Mutating a nanobody against a Geoalkalibacter PqqD family protein

The target is the HPr-rel-A system PqqD family protein from Geoalkalibacter.

Target sequence: MGKEAVRRWQTTDSLRLRWRCWDNEHIAFNCNSGDIHLLNPIAAEALKSLQRSAFSVDGLVQSISESLNIANDSDLYHNVHQFVLKLARLGLVHPVDDSC

Starting nanobody, numbered sequentially along the chain: DVQLVESGGGLVQPGGSLRLSCAASGRTISDDIMGWFRQAPGKAREFVVAITPRGLTFDAVSLEGRFTISRDNAKNTVYLQINSLRPEDTAVYYCASRYVKRGGFYRLGLKSEYWGQGTLVTVSS

Backbone model:
């Protein structure tokens, strides 16, 4: 039962976000709930990536590392993993089954 | 641990302008994302506009730029300037706050931690 490292995540199909970015602050407006989210650049890149396709946490960390030109290390992995779990608790992302 | 008090509501004519205030006490709000929401009679509370600690603003597109948020950290207060008032702007307006720190993700919405009691704006039809 491979769990967090190999499980892929994606935003729900119905999630609609409107974005503003200024001076490394990111705001996402959730059109479904009316919530406003303030995100740092890593969180914003993570959420935008999960809107585009499903990622494991490892794959998401690698994608963020490349996009933002930052080190792919254990601190980044931990931060991204905790963020994905927070998104899941808020109902913004869900695990995706890769059944054959 | 923050208390928010809205003021400045009242009866106004269509096409008029109004400035609402949200005074905070109990702690400084300079590090909060601040927002305004409104609830018209018989409708759900809805987002109007928000401002981050560093001044990034976001407004609901349906409001056509008629609503402007600002903050005055020296007075621990946020403002809502409402221009070109229409009858559909009649609502109770609420201020909300969310403390933010360095970190990844913060939410300001209908389940926000701190709300004022609201101020009524009535636009005559």
């Amino acid at each position: 039962m491979g769990k967090e490292a190999v499980r892929r995540w994606q935003t729900t199909d119905s999630l609609r976000l409107r974005w503003r970015c200024w001076d490394n602050e990111h705001i996402a407006f959730n059109c479904n709930s009316g919530d406003i989210h303030l995100l740092n650049p890593i969180a914003a890149e993570a959420l935008k990536s999960l809107q585009r396709s499903a990622f494991s946490v490892d794959g998401l960390v690698q994608s963020i590392s490349e996009s933002l030109n930052i080190a792919n290390d254990s601190d980044l992995y931990h931060n991204v993993h905790q963020f994905v779990l927070k998104l899941a608790r808020l109902g913004l992302v869900h695990p995706v089954d890769d059944s054959c | 641990d923050v208390q928010l008090v809205e003021s400045g509501g009242g009866l106004v004519q269509p096409g008029g302008s109004l400035r609402l205030s949200c005074a905070a006490s109990g702690r400084t709000i300079s590090d909060d994302i601040m927002g305004w929401f409104r609830q018209a009679p018989g409708k759900a509370r809805e987002f109007v506009v928000a401002i981050t600690p560093r001044g990034l603003t976001f407004d609901a597109v349906s409001l056509e730029g008629r609503f402007t948020i600002s903050r005055d950290n020296a007075k621990n207060t946020v403002y809502l300037q409402i221009n070109s008032l229409r009858p559909e702007d009649t609502a109770v307006y609420y201020c909300a706050s969310r403390y933010v720190k360095r970190g990844g993700f913060y939410r300001l919405g209908l389940k926000s931690e701190y709300w004022g009691q609201g101020t009524l704006v009535t636009v005559s039809s």

Every structure and every verdict on binding here comes from computation, not measurement.

The first mutant, F105S in the binder's CDR3, is predicted to be tolerated, ranking about level with the start. The phenylalanine lies against target H37, L39, F83, K86, L87 and L90, whereas serine only grazes target N40. The pose shifts, and new contacts with target F29, G34 and I36 may offset the loss. The starting design remains the running best.

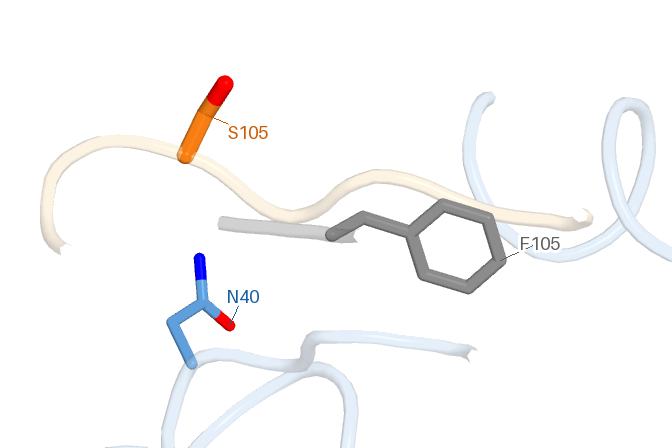
F105S near target N40, with the old binder laid onto the new pose, the old side chain gray, the new one orange and the target residue blue. Here and below, any dashes link polar atoms that lie close in one sampled model; the text follows the consensus of the predictions, so the two can differ.

V100T, also in CDR3, is predicted to strengthen binding and becomes the running best. Swapping a methyl for a hydroxyl loosens the contact with target L38. Elsewhere, binder L56 reaches target C21, and binder R54 loses its hydrogen bond to the target D23 backbone. These changes do not readily explain the gain.

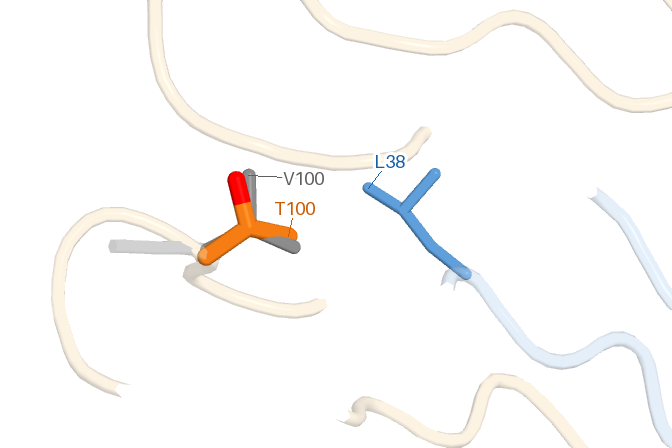
V100T beside target L38.

G109H ranks far worse than the running best. This CDR3 glycine only brushes target D35, and the mutant yields no reliable pose. The loop may need glycine's small size or backbone freedom here.

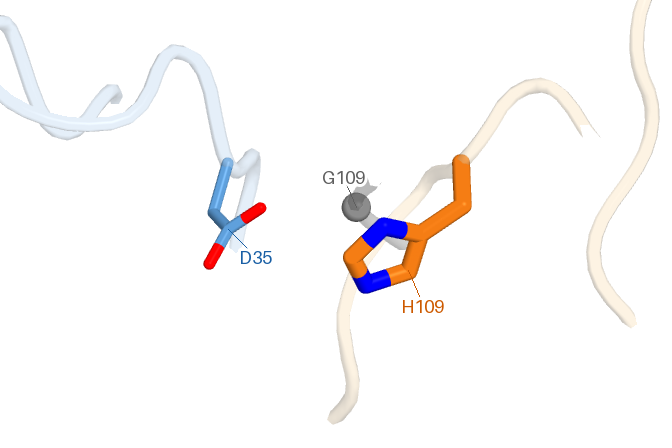
G109H with target D35.

In CDR2, L56F is predicted to weaken binding. Leucine nestles among target R20, C21, W22, E25 and I27, but phenylalanine keeps only W22, and the backbone of binder T57 loses its hydrogen bond to target R20. The larger, rigid ring probably fits this spot less well.

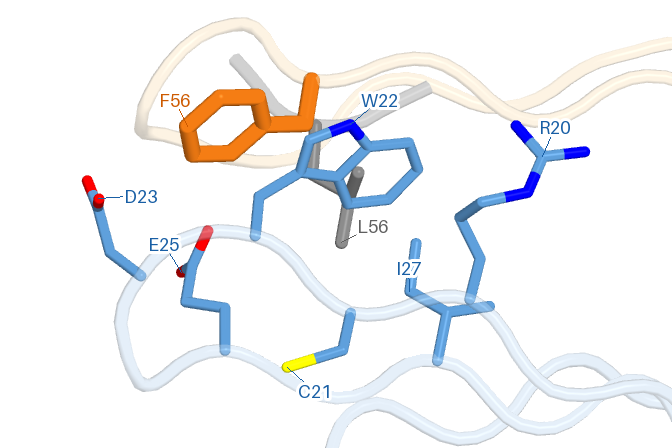
L56F among target R20, C21, W22, D23, E25 and I27.

The CDR3 mutation R107G is predicted to be severely damaging. Arginine rests against target H37 and forms a salt bridge with target D35, while glycine hardly reaches the target. The backbone hydrogen bond from binder G104 to target N40 also disappears, suggesting that the loop is less well anchored.

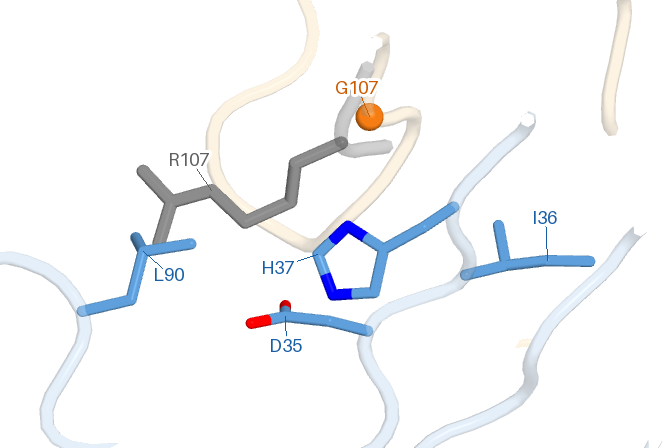
R107G with target D35, I36, H37 and L90.

F58Y leaves the ranking essentially unchanged and is not kept. Either ring at this CDR2 position covers target R18, R20, I27, F29 and I36, so the added hydroxyl seems to fit without contributing.

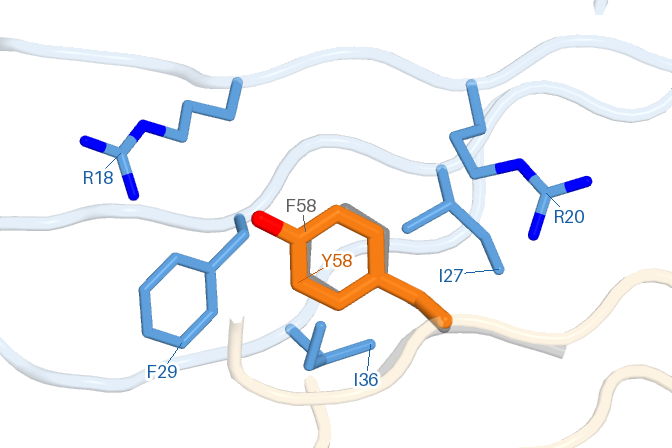
F58Y against target R18, R20, I27, F29 and I36.

The charge reversal R107E ranks worse. The salt bridge to target D35 is gone, leaving faint contacts with target I36, H37 and L90. Repulsion from D35 may contribute, but glycine fares worse still, so having a side chain here probably matters as well.

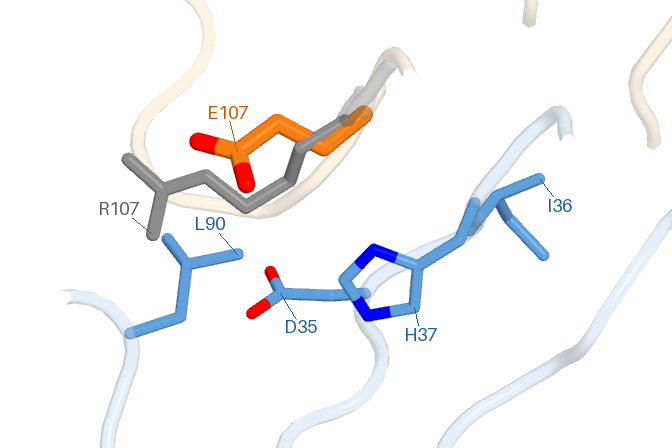
R107E near target D35, I36, H37 and L90.

T100F+F105D is predicted to weaken binding sharply. Binder F100 gains contacts with target W22, I27 and L38, but position 105 trades its largely hydrophobic patch for a hydrogen bond to target N40. The pose moves, and binder T52 loses its hydrogen bond to target E25. Aspartate is a poor chemical match for that patch, though neither mutation can be blamed alone.

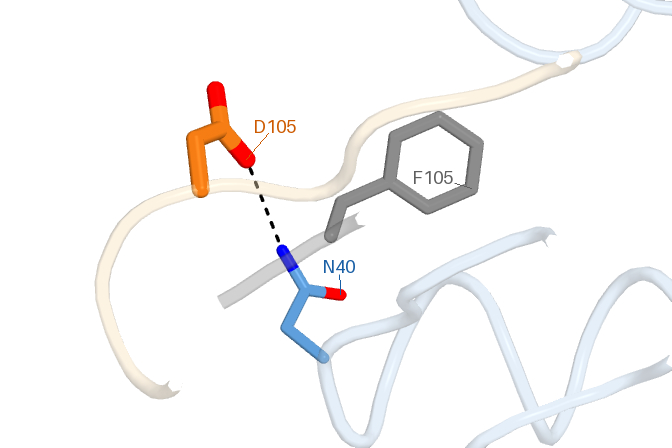
F105D and target N40, with the old binder laid onto the new pose.

L56F+Y106W also ranks far worse, with no dependable pose. In the running best, binder L56 lies by target W22, and Y106 in CDR3 shares a backbone hydrogen bond with target L38. Since L56F alone costs less, the bulky tryptophan probably adds to the damage.

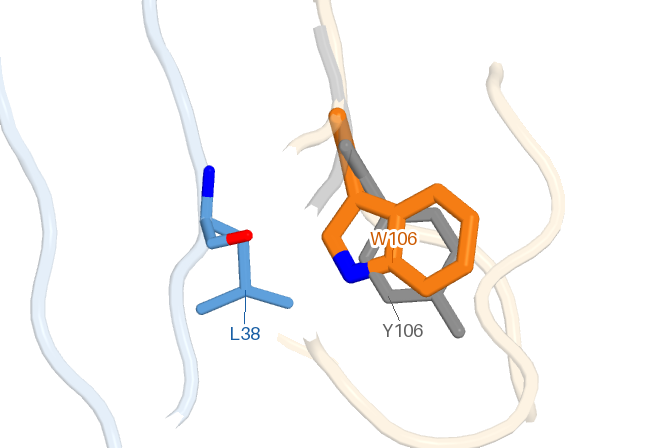
Y106W with target L38.

For F58A+G104R, the prediction is much weaker binding, and the complex cannot be modelled reliably. Alanine removes the ring that covers target I27, F29 and I36, while arginine replaces a CDR3 glycine whose backbone bonds to target N40. Either could be responsible.

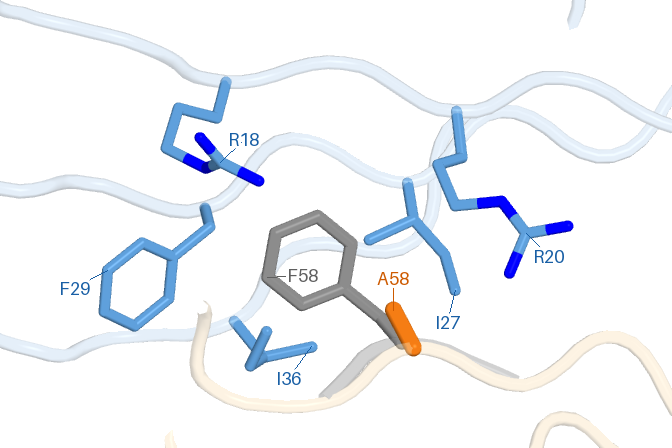
F58A laid onto the earlier design's pose, with target R18, R20, I27, F29 and I36.

G104L is predicted to be damaging. The backbone hydrogen bond to target N40 survives, and leucine adds contact with target N40 and N79, so the contacts do not explain the decline. The loop may prefer a conformation that glycine adopts more easily.

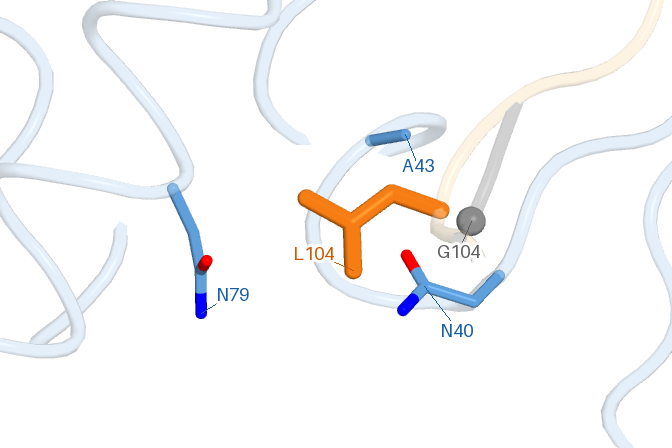
G104L beside target N40, A43 and N79.

P53V, in CDR2, ranks far below the running best. Proline only skims target E25 and L38, yet with valine no trustworthy pose emerges. Its ring may shape the loop that presents binder T52, R54 and L56.

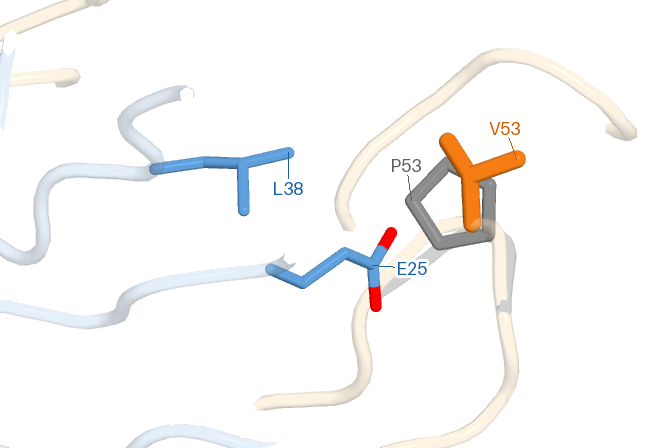
P53V laid onto the earlier design's pose, near target E25 and L38.

Back in CDR3, L108K is predicted to weaken binding greatly. The backbone hydrogen bond to target I36 is lost, and lysine makes only glancing contact with target D35 and I36. In the shifted pose, binder D59 gains a salt bridge with target R18, but binder T52 parts from target E25 and I27. The rearrangement appears to cost more than it returns.

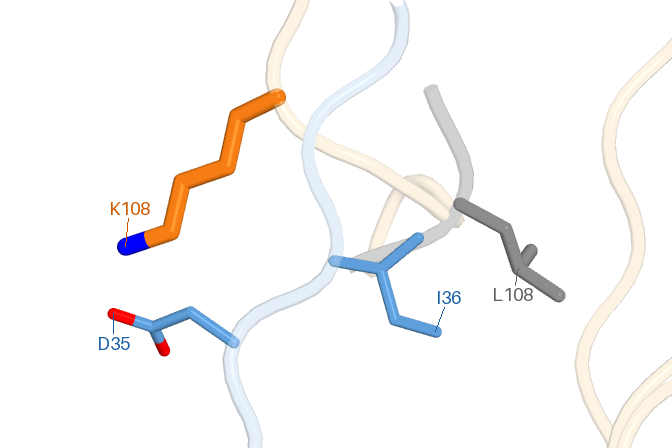
L108K near target D35 and I36, with the old binder laid onto the new pose.

G104N+L108F ranks worse. Both positions keep their backbone hydrogen bonds, asparagine adds a hydrogen bond to target N79, and phenylalanine leans on target I36. The contacts do not account for the loss, and the effects of the two mutations cannot be separated.

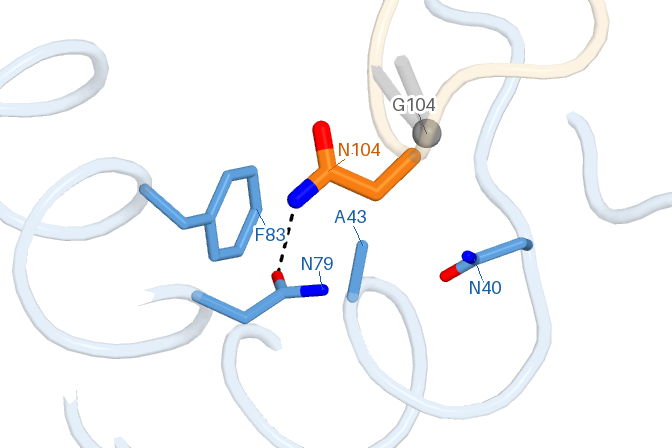
G104N with target N40, A43, N79 and F83.

L108W is predicted to be highly damaging. Tryptophan keeps the backbone bond to target I36 and settles against that residue, while binder F58 loses its own contact with it. The large ring may be crowding out a useful interaction.

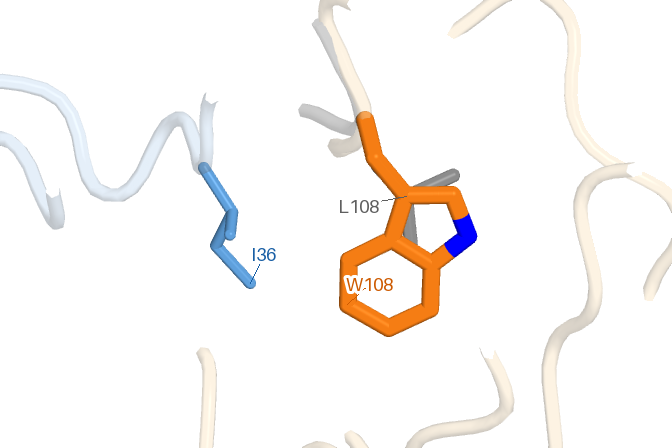
L108W beside target I36.

R98E+F105L is predicted to be advantageous, and both mutations join V100T in the running best. Position 98 in CDR3 has no persistent target contact before or after. Leucine at 105 keeps target L39, F83, K86 and L87 but gives up H37 and L90, and binder R107 loses its salt bridge to target D35. Nothing in these contacts explains the gain, and neither mutation can take sole credit.

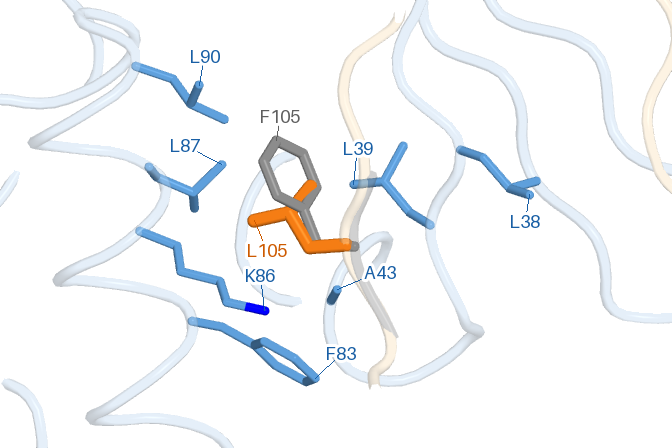
F105L among target L38, L39, A43, F83, K86, L87 and L90.

Against this new running best, R107V ranks worse. Valine retains target H37 and L90 but loses arginine's contact with target D35. The salt bridge is already absent, so arginine's advantage may lie partly in its reach.

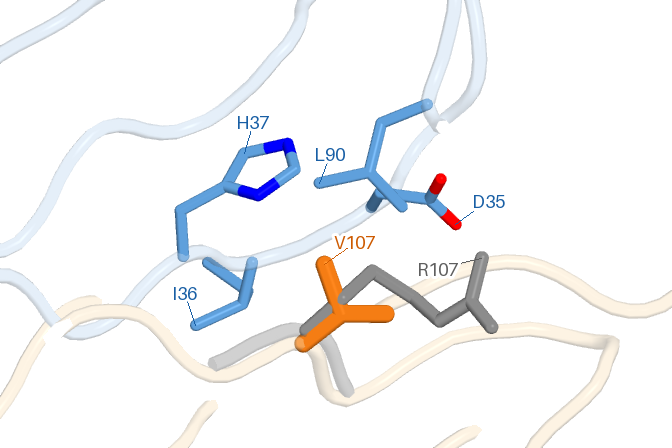
R107V with target D35, I36, H37 and L90.

L108G is predicted to strengthen binding and becomes the running best. The pose shifts, and the backbone hydrogen bond at position 108 moves from target I36 to L38, while binder L110 pairs with target I36. Binder L105 now lies against target I42, A43, V80 and F83, and binder Y106 covers much of the patch that F105 occupies in the starting design. Glycine's flexibility plausibly lets CDR3 slide into this new register along the target strand.

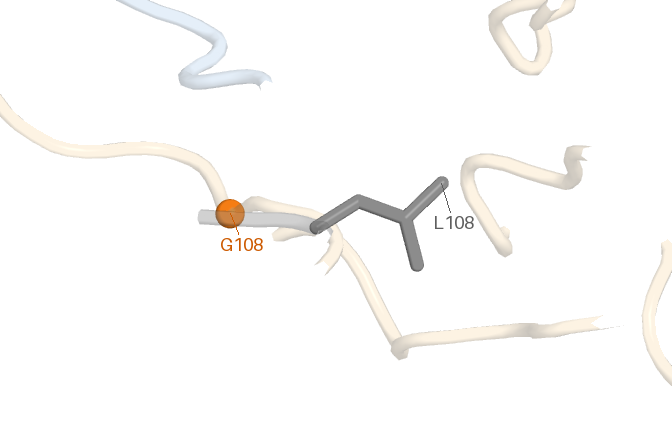
L108G, with the old binder laid onto the new pose.

The best design overall is R98E+V100T+F105L+L108G. It ranks far better than the start, and its interface is predicted with confidence.

Final sequence: DVQLVESGGGLVQPGGSLRLSCAASGRTISDDIMGWFRQAPGKAREFVVAITPRGLTFDAVSLEGRFTISRDNAKNTVYLQINSLRPEDTAVYYCASEYTKRGGLYRGGLKSEYWGQGTLVTVSS

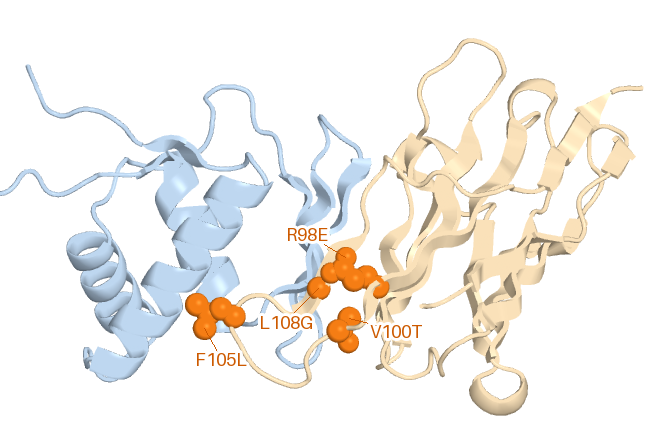
The final complex, with the target pale blue, the binder pale orange and the side chains that differ from the start as orange spheres.

The predictions favor a binder that covers the target's strands with CDR2 and nearby framework residues. An aromatic ring at binder 58, phenylalanine or tyrosine, joins binder F47 over target F29 and I36, and leucine at 56 suits the space by target W22 and I27. Binder T52 and R54 supply a hydroxyl and a positive charge for the acidic target E25 and D23, while binder T57 hydrogen-bonds to target R20.

From CDR3, they favor backbone hydrogen bonds to target I36, L38 and N40, with leucine at 105 and tyrosine at 106 against the helical surface around target F83. Arginine is the best residue tried at 107, and glycine at 104, 108 and 109. Threonine outranks valine at 100, while glutamate at 98 is supported only in combination with F105L.

The changes to avoid, by these predictions, are phenylalanine at binder 56, lysine or tryptophan at 108, loss of the arginine at 107, and added bulk at 104. Binder P53 and G109 are also best left in place, since a residue that scarcely meets the target can still be costly to replace.